Designing a minibinder against a bacterial MerR-type domain

A proline, set in a loop just ahead of a short strand, was the landmark of this site on a bacterial HTH merR-type domain-containing protein. The starting design, a helical minibinder of 93 residues, gathered around it. Nothing here was measured: the structures are predictions, and every judgment about binding was inferred from them.

Target sequence: MKIGELSRRTGVSIRSLRYYEEQNLLHPERMVSGYRAYVDVDVVRVQRIQALLAAGLSTQKIERILPCMMLHRDGLRLSCADLHDDLVAERNNLLDRIATLRASVEALNAIISASPVR

Starting binder sequence: GLEELKERLRQLIRKDVADAETTVPPRIRKIFRDNGPVAFRWIGEAENRQDLYNTALSALENYYGLMFKAGIPREKIKEVREAYEDLLRAIRS

The binder's second helix ran from that proline, the target's Pro67, along the strand holding Met70, Leu71 and His72. Its third helix crossed a target helix bearing Val41, Val44, Arg45 and Arg48, and its fourth reached the target's His27 and Pro28. Each mutant was made from the best design so far and compared with it.

The first mutant, V38A, ranked far lower. The binder's Val38, in the second helix, had rested against the target's Met70 and Arg77, and with alanine there the complex could not be predicted reliably. Removing the two methyl groups probably took away nonpolar support beside the strand.

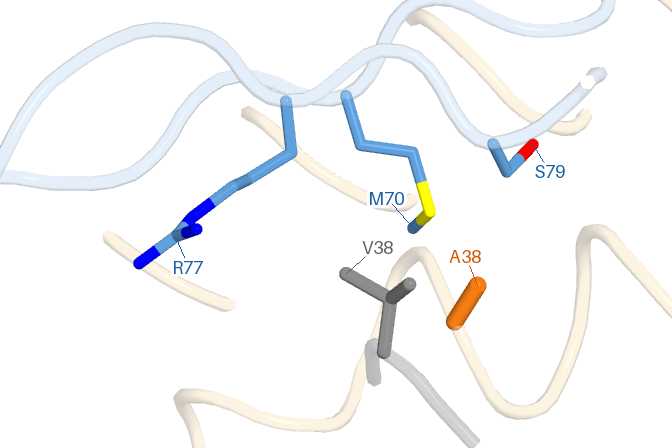
V38A is laid onto the earlier design's pose near the target's Met70, Arg77 and Ser79, with the old side chain gray, the new one orange and target residues blue. In every panel, a dashed line is a polar contact in that particular model; the text counts only contacts that most of the models share.

R41E, E61D and R74L together ranked lower. The binder's Arg41 had sat near the like charge of the target's Arg77, and glutamate there found no lasting partner. At binder position 61, in the third helix, the shorter aspartate kept the salt bridges to the target's Arg45 and Arg48 but no longer reached Val44. The binder's Leu74 lay against the target's Glu29, without the hydrogen bonds arginine had made to the backbone of His27 and Pro28. These losses may have outweighed any relief from charge repulsion.

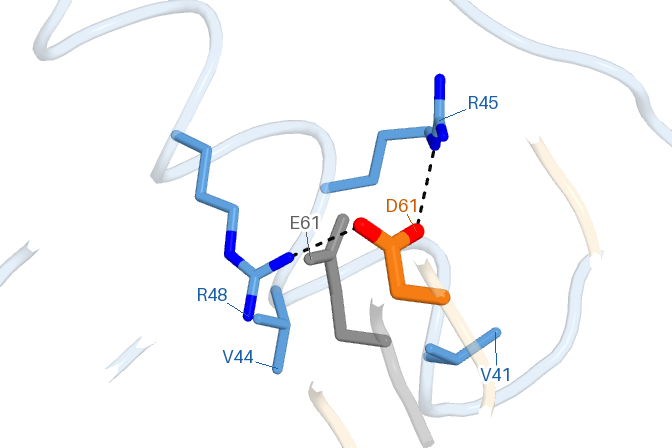
E61D is shown with the target's Val41, Val44, Arg45 and Arg48.

Combining D34E, D51E and E61V left the ranking about where it was. The binder's Asp34 had only grazed the target's Ser79, and glutamate brought its negative charge near the target's Asp82. The binder's Glu51 preserved a salt bridge to the target's Arg73. Its Val61 gave up both salt bridges but still touched the target's Val41, Val44 and Arg48, suggesting that nonpolar contact could stand in for charge there.

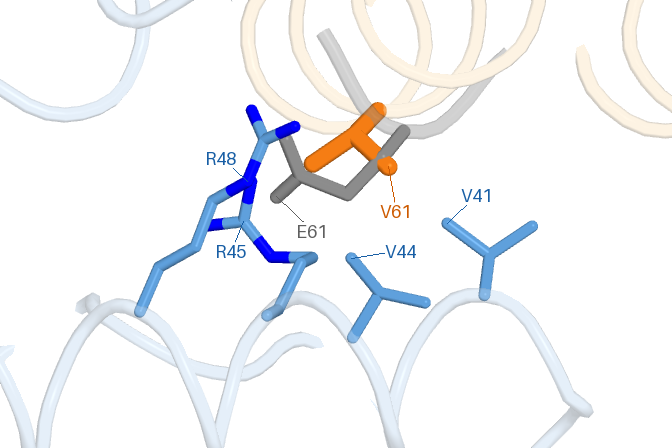
E61V is shown beside the target's Val41, Val44, Arg45 and Arg48.

The mutant with E45S, A59Q and F68K fell far lower and had no dependable bound structure. The binder's Glu45 had lacked a consistent partner, its Ala59 had brushed the target's Met70, and its Phe68 had leaned on the target's His27. Losing that ring contact or crowding the small alanine's space could have been responsible.

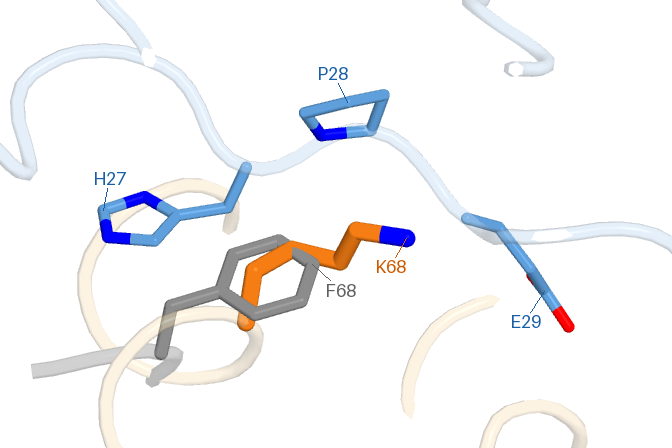
F68K is shown with the target's His27, Pro28 and Glu29.

D51F, Y64D and F68H ranked far lower as a group, and the prediction did not settle on a placement. The binder lost the side chains that had paired with the target's Arg73, covered Val39 and Val41, and met His27, respectively. Aspartate at binder position 64 would also have lain near the target's acidic Glu29 and Asp42, a plausible but untested source of repulsion.

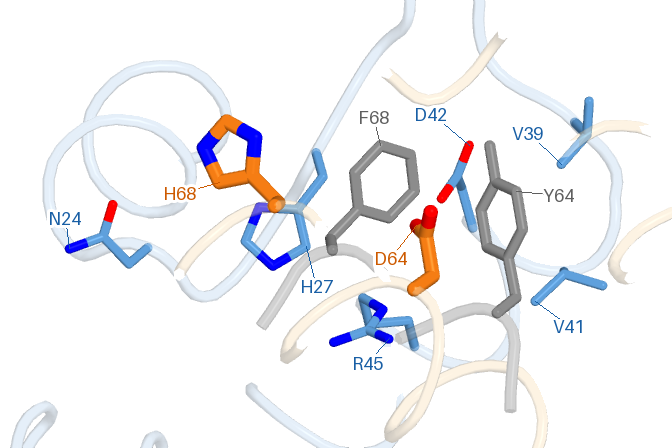
Y64D and F68H are shown among the target's Asn24, His27, Val39, Val41, Asp42 and Arg45.

Y64R ranked higher and became the best design so far. In the third helix, the binder's Tyr64 had covered the target's Val39 and Val41. Arginine kept the Val41 contact and formed salt bridges with the target's Glu29 and Asp42. The binder's Phe68, Arg74 and Arg81 also closed on Glu29, although Arg74 lost its hydrogen bond to the target's His27. Arginine probably suited the spot because its hydrocarbon stem could lie on the valine while its charged tip reached the acids.

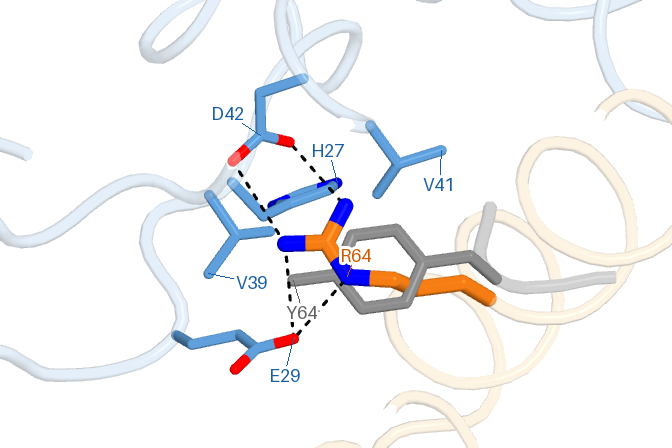
Y64R is shown with the target's His27, Glu29, Val39, Val41 and Asp42.

Adding A46Q, D51Y and N62Y to that design gave a far lower ranking and no trustworthy complex. The binder's Ala46, in a loop, had made no regular contact, and its Asp51 had by then only skimmed the target's Arg73. Its Asn62 had hydrogen-bonded to the backbone of the target's Pro67 and touched Met70. A tyrosine ring may not have fitted there, though the other replacements could also have done the damage.

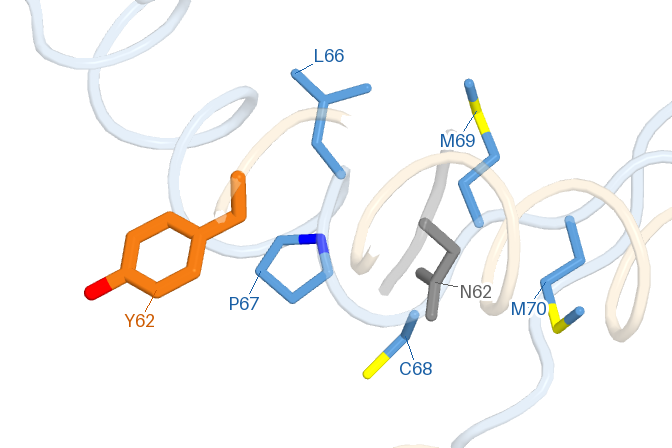
N62Y is laid onto the earlier design's pose beside the target's Leu66, Pro67, Cys68, Met69 and Met70.

D51E alone ranked about level. The binder's aspartate had been at the edge of the target's Arg73, and the longer glutamate held no persistent contact. Either acid seemed acceptable at this marginal position.

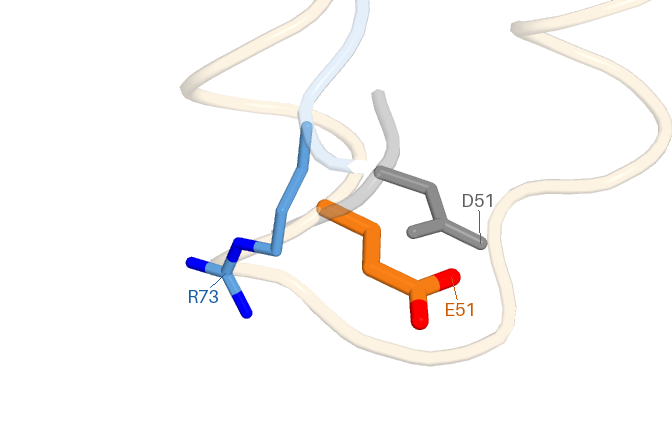
D51E is shown near the target's Arg73.

With G65F, the design ranked lower. The binder's Gly65, in the third helix, had scarcely met the target's Arg45, whereas phenylalanine reached into a hollow lined by the target's Leu25, His27, Arg45, Glu63, Leu66 and Pro67. Meanwhile the binder's Glu61 lost its close fit against the target's Val44 and Arg48, and its Ile31 left Pro67. In this setting, the ring may have gained its contacts at its neighbours' expense.

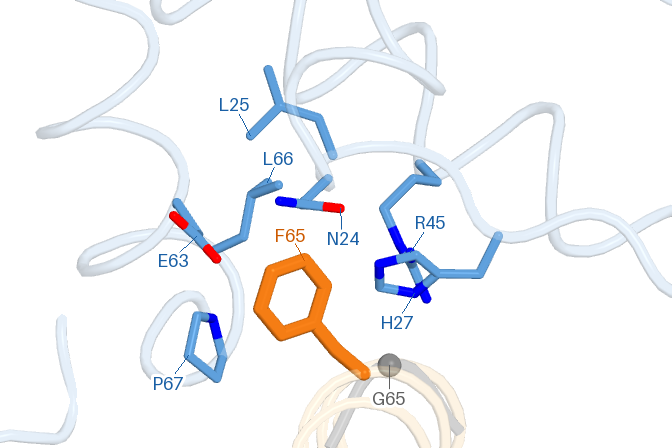
G65F is shown among the target's Asn24, Leu25, His27, Arg45, Glu63, Leu66 and Pro67.

The replacement L66Q ranked lower. Glutamine touched the target's Pro67 just as the binder's leucine had, but the binder's Asn62 parted from the target's Met70 and its Arg74 from Glu29. A polar amide was probably a poorer partner for the nonpolar proline ring.

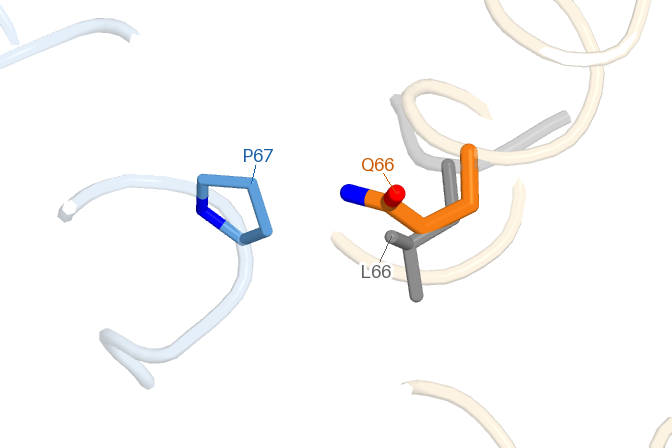
L66Q is shown against the target's Pro67.

E75Y made no real difference to the ranking. The binder's Glu75, in the fourth helix, had formed a salt bridge with the target's Arg30, and tyrosine found nothing to replace it. That outlying charge pair apparently contributed little.

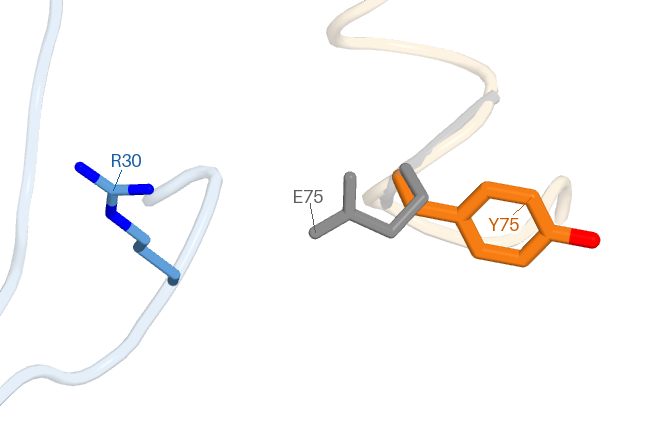
E75Y is shown near the target's Arg30.

A lower ranking followed A39K, D51I and E75V. The binder's Lys39 lay more fully against the target's Met70 than alanine had. Its Ile51 and Val75 stayed clear of the target, where the acids had approached Arg73 and paired with Arg30. Elsewhere, the binder's Arg64 and Phe68 lost their salt bridge and contact with the target's Glu29, and its Ser58 lost a hydrogen bond to Arg48. Those indirect losses may have mattered, but could not be traced to one replacement.

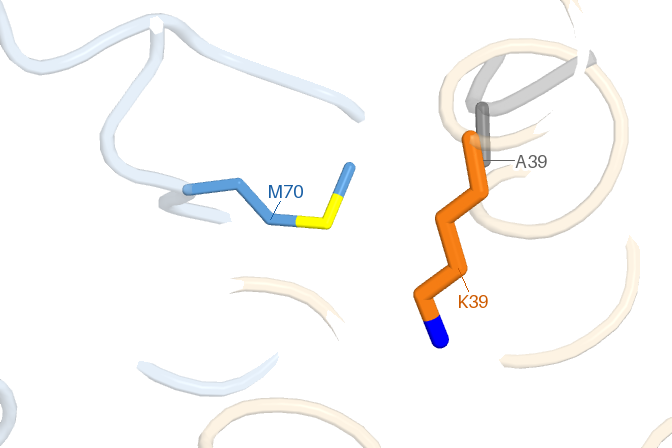
A39K is shown beside the target's Met70.

The E61L mutant ranked about the same as the best design so far. Leucine covered the target's Val41, Val44, Arg45 and Arg48, as the binder's glutamate had, without the salt bridges. Contact with the valines and the arginine stems apparently made up for the lost charge pairing.

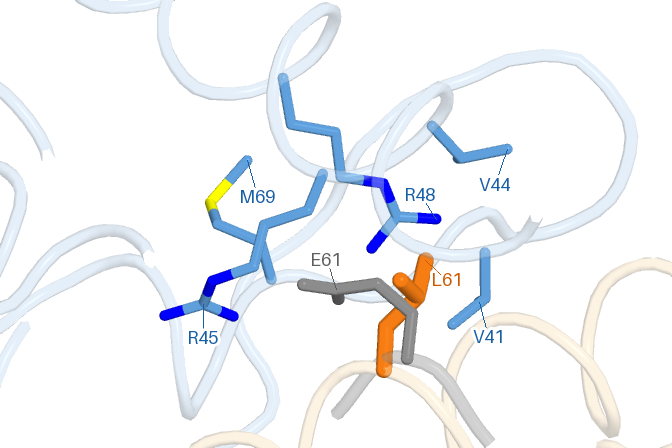
E61L is shown with the target's Val41, Val44, Arg45, Arg48 and Met69.

For W42H, the ranking held roughly steady. The binder's Trp42, in the second helix, had spread over the target's Met70, Leu71, His72 and Arg77. Histidine stayed against Met70 and His72, let go of Arg77 and hydrogen-bonded to the backbone of Leu71. A smaller ring seemed sufficient for this strand.

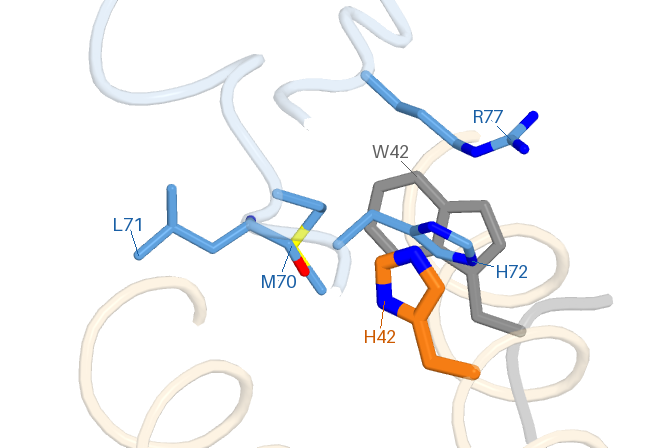
W42H is shown with the target's Met70, Leu71, His72 and Arg77.

A46R ranked far lower. The binder's loop alanine had had no regular partner, and arginine only brushed the target's Arg73. Across the interface, the binder's Arg64 lost its salt bridge to the target's Glu29, and its Phe68 and Arg74 left that residue too. The local contacts did not explain so large a drop. Since A46Q had also been in a far lower mutant, this loop may favor a small side chain.

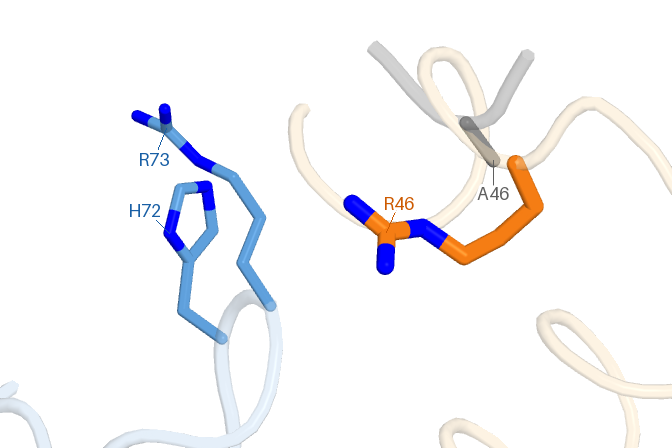
A46R is shown near the target's His72 and Arg73.

Together, W42Y, E61L and G65F ranked higher, and this mutant became the best design so far. The binder's Tyr42 kept tryptophan's contacts with the target's Met70 and His72, though not those with Leu71 and Arg77. Its Leu61 replaced glutamate's salt bridges with nonpolar cover over the target's Val41, Val44, Arg45 and Arg48, and gained a backbone hydrogen bond with Arg45. Its Phe65 filled the hollow between the target's Leu25 and Pro67 that glycine had left open.

Alone, E61L had been neutral and G65F had ranked lower, so context mattered. Leucine, one helical turn from the ring, kept contacts that glutamate had lost beside it and may have been the more compatible neighbour. W42Y was never tried alone, so its share remained unknown.

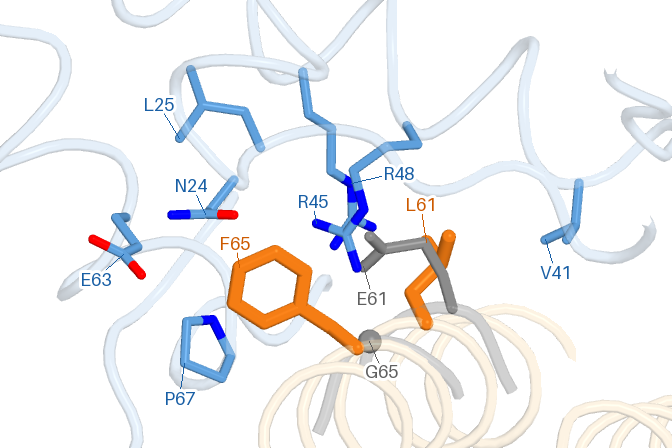
E61L and G65F are shown with the target's Asn24, Leu25, Val41, Arg45, Arg48, Glu63 and Pro67.

The mutant carrying N54I, L61Q and F65N ranked far lower. The binder's Ile54 kept asparagine's contact with the target's Leu71 and added His72. Its Gln61 hydrogen-bonded to the target's Arg48 but left Val44. Its Asn65 hydrogen-bonded to the target's His27 and Arg45 but no longer reached Leu25, Glu63, Leu66 or Pro67. The new hydrogen bonds probably could not repay the lost nonpolar contact, although no replacement was isolated.

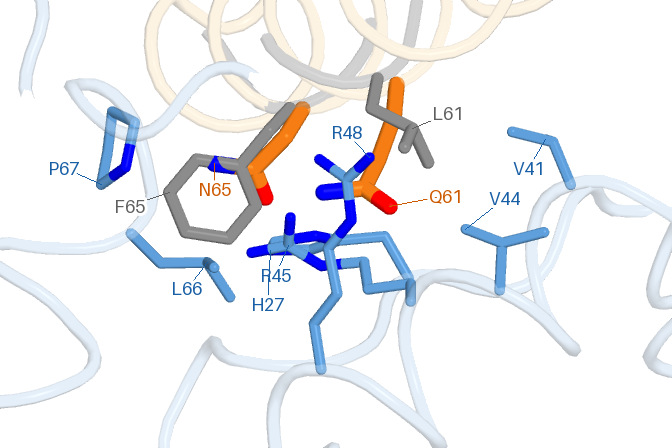
F65N and L61Q are shown with the target's His27, Val41, Val44, Arg45, Arg48, Leu66 and Pro67.

The best design overall carried Y64R together with W42Y, E61L and G65F. It ranked far higher than the start, and its interface was predicted with confidence.

Final binder sequence: GLEELKERLRQLIRKDVADAETTVPPRIRKIFRDNGPVAFRYIGEAENRQDLYNTALSALLNYRFLMFKAGIPREKIKEVREAYEDLLRAIRS

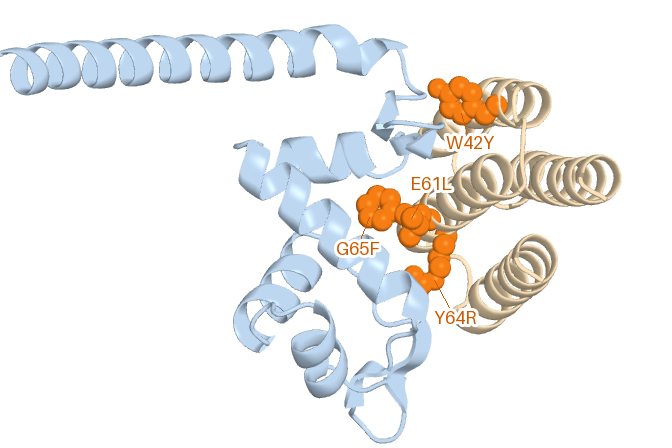
The final complex is shown with the target pale blue, the binder pale orange and the side chains that differ from the start as orange spheres.

The predictions favored a third helix that matched the target's mixed chemistry: arginine at binder position 64 to pair with the target's Glu29 and Asp42, leucine at 61 across the target's valines and arginine stems, and phenylalanine at 65 in the hollow beside Pro67. That ring was favored only in company with Leu61 and Tyr42. The predictions also favored keeping the binder's Val38 near the strand and its Leu66 against the proline, while several aromatic side chains served at binder position 42. The binder's Asn62, bonded to the target backbone, and Phe68, against the target's His27 and Glu29, looked worth keeping, though both were changed only in combinations.

The computed rankings argued against shrinking binder position 38, lengthening 46, putting glutamine at 66, or exchanging the nonpolar pair at 61 and 65 for amides. Binder position 75 could give up its salt bridge, and 51 accepted either acid, though every mutant with a nonpolar or aromatic residue there ranked lower. Above all, the predictions favored replacements that added contact while leaving the neighbouring contacts in place.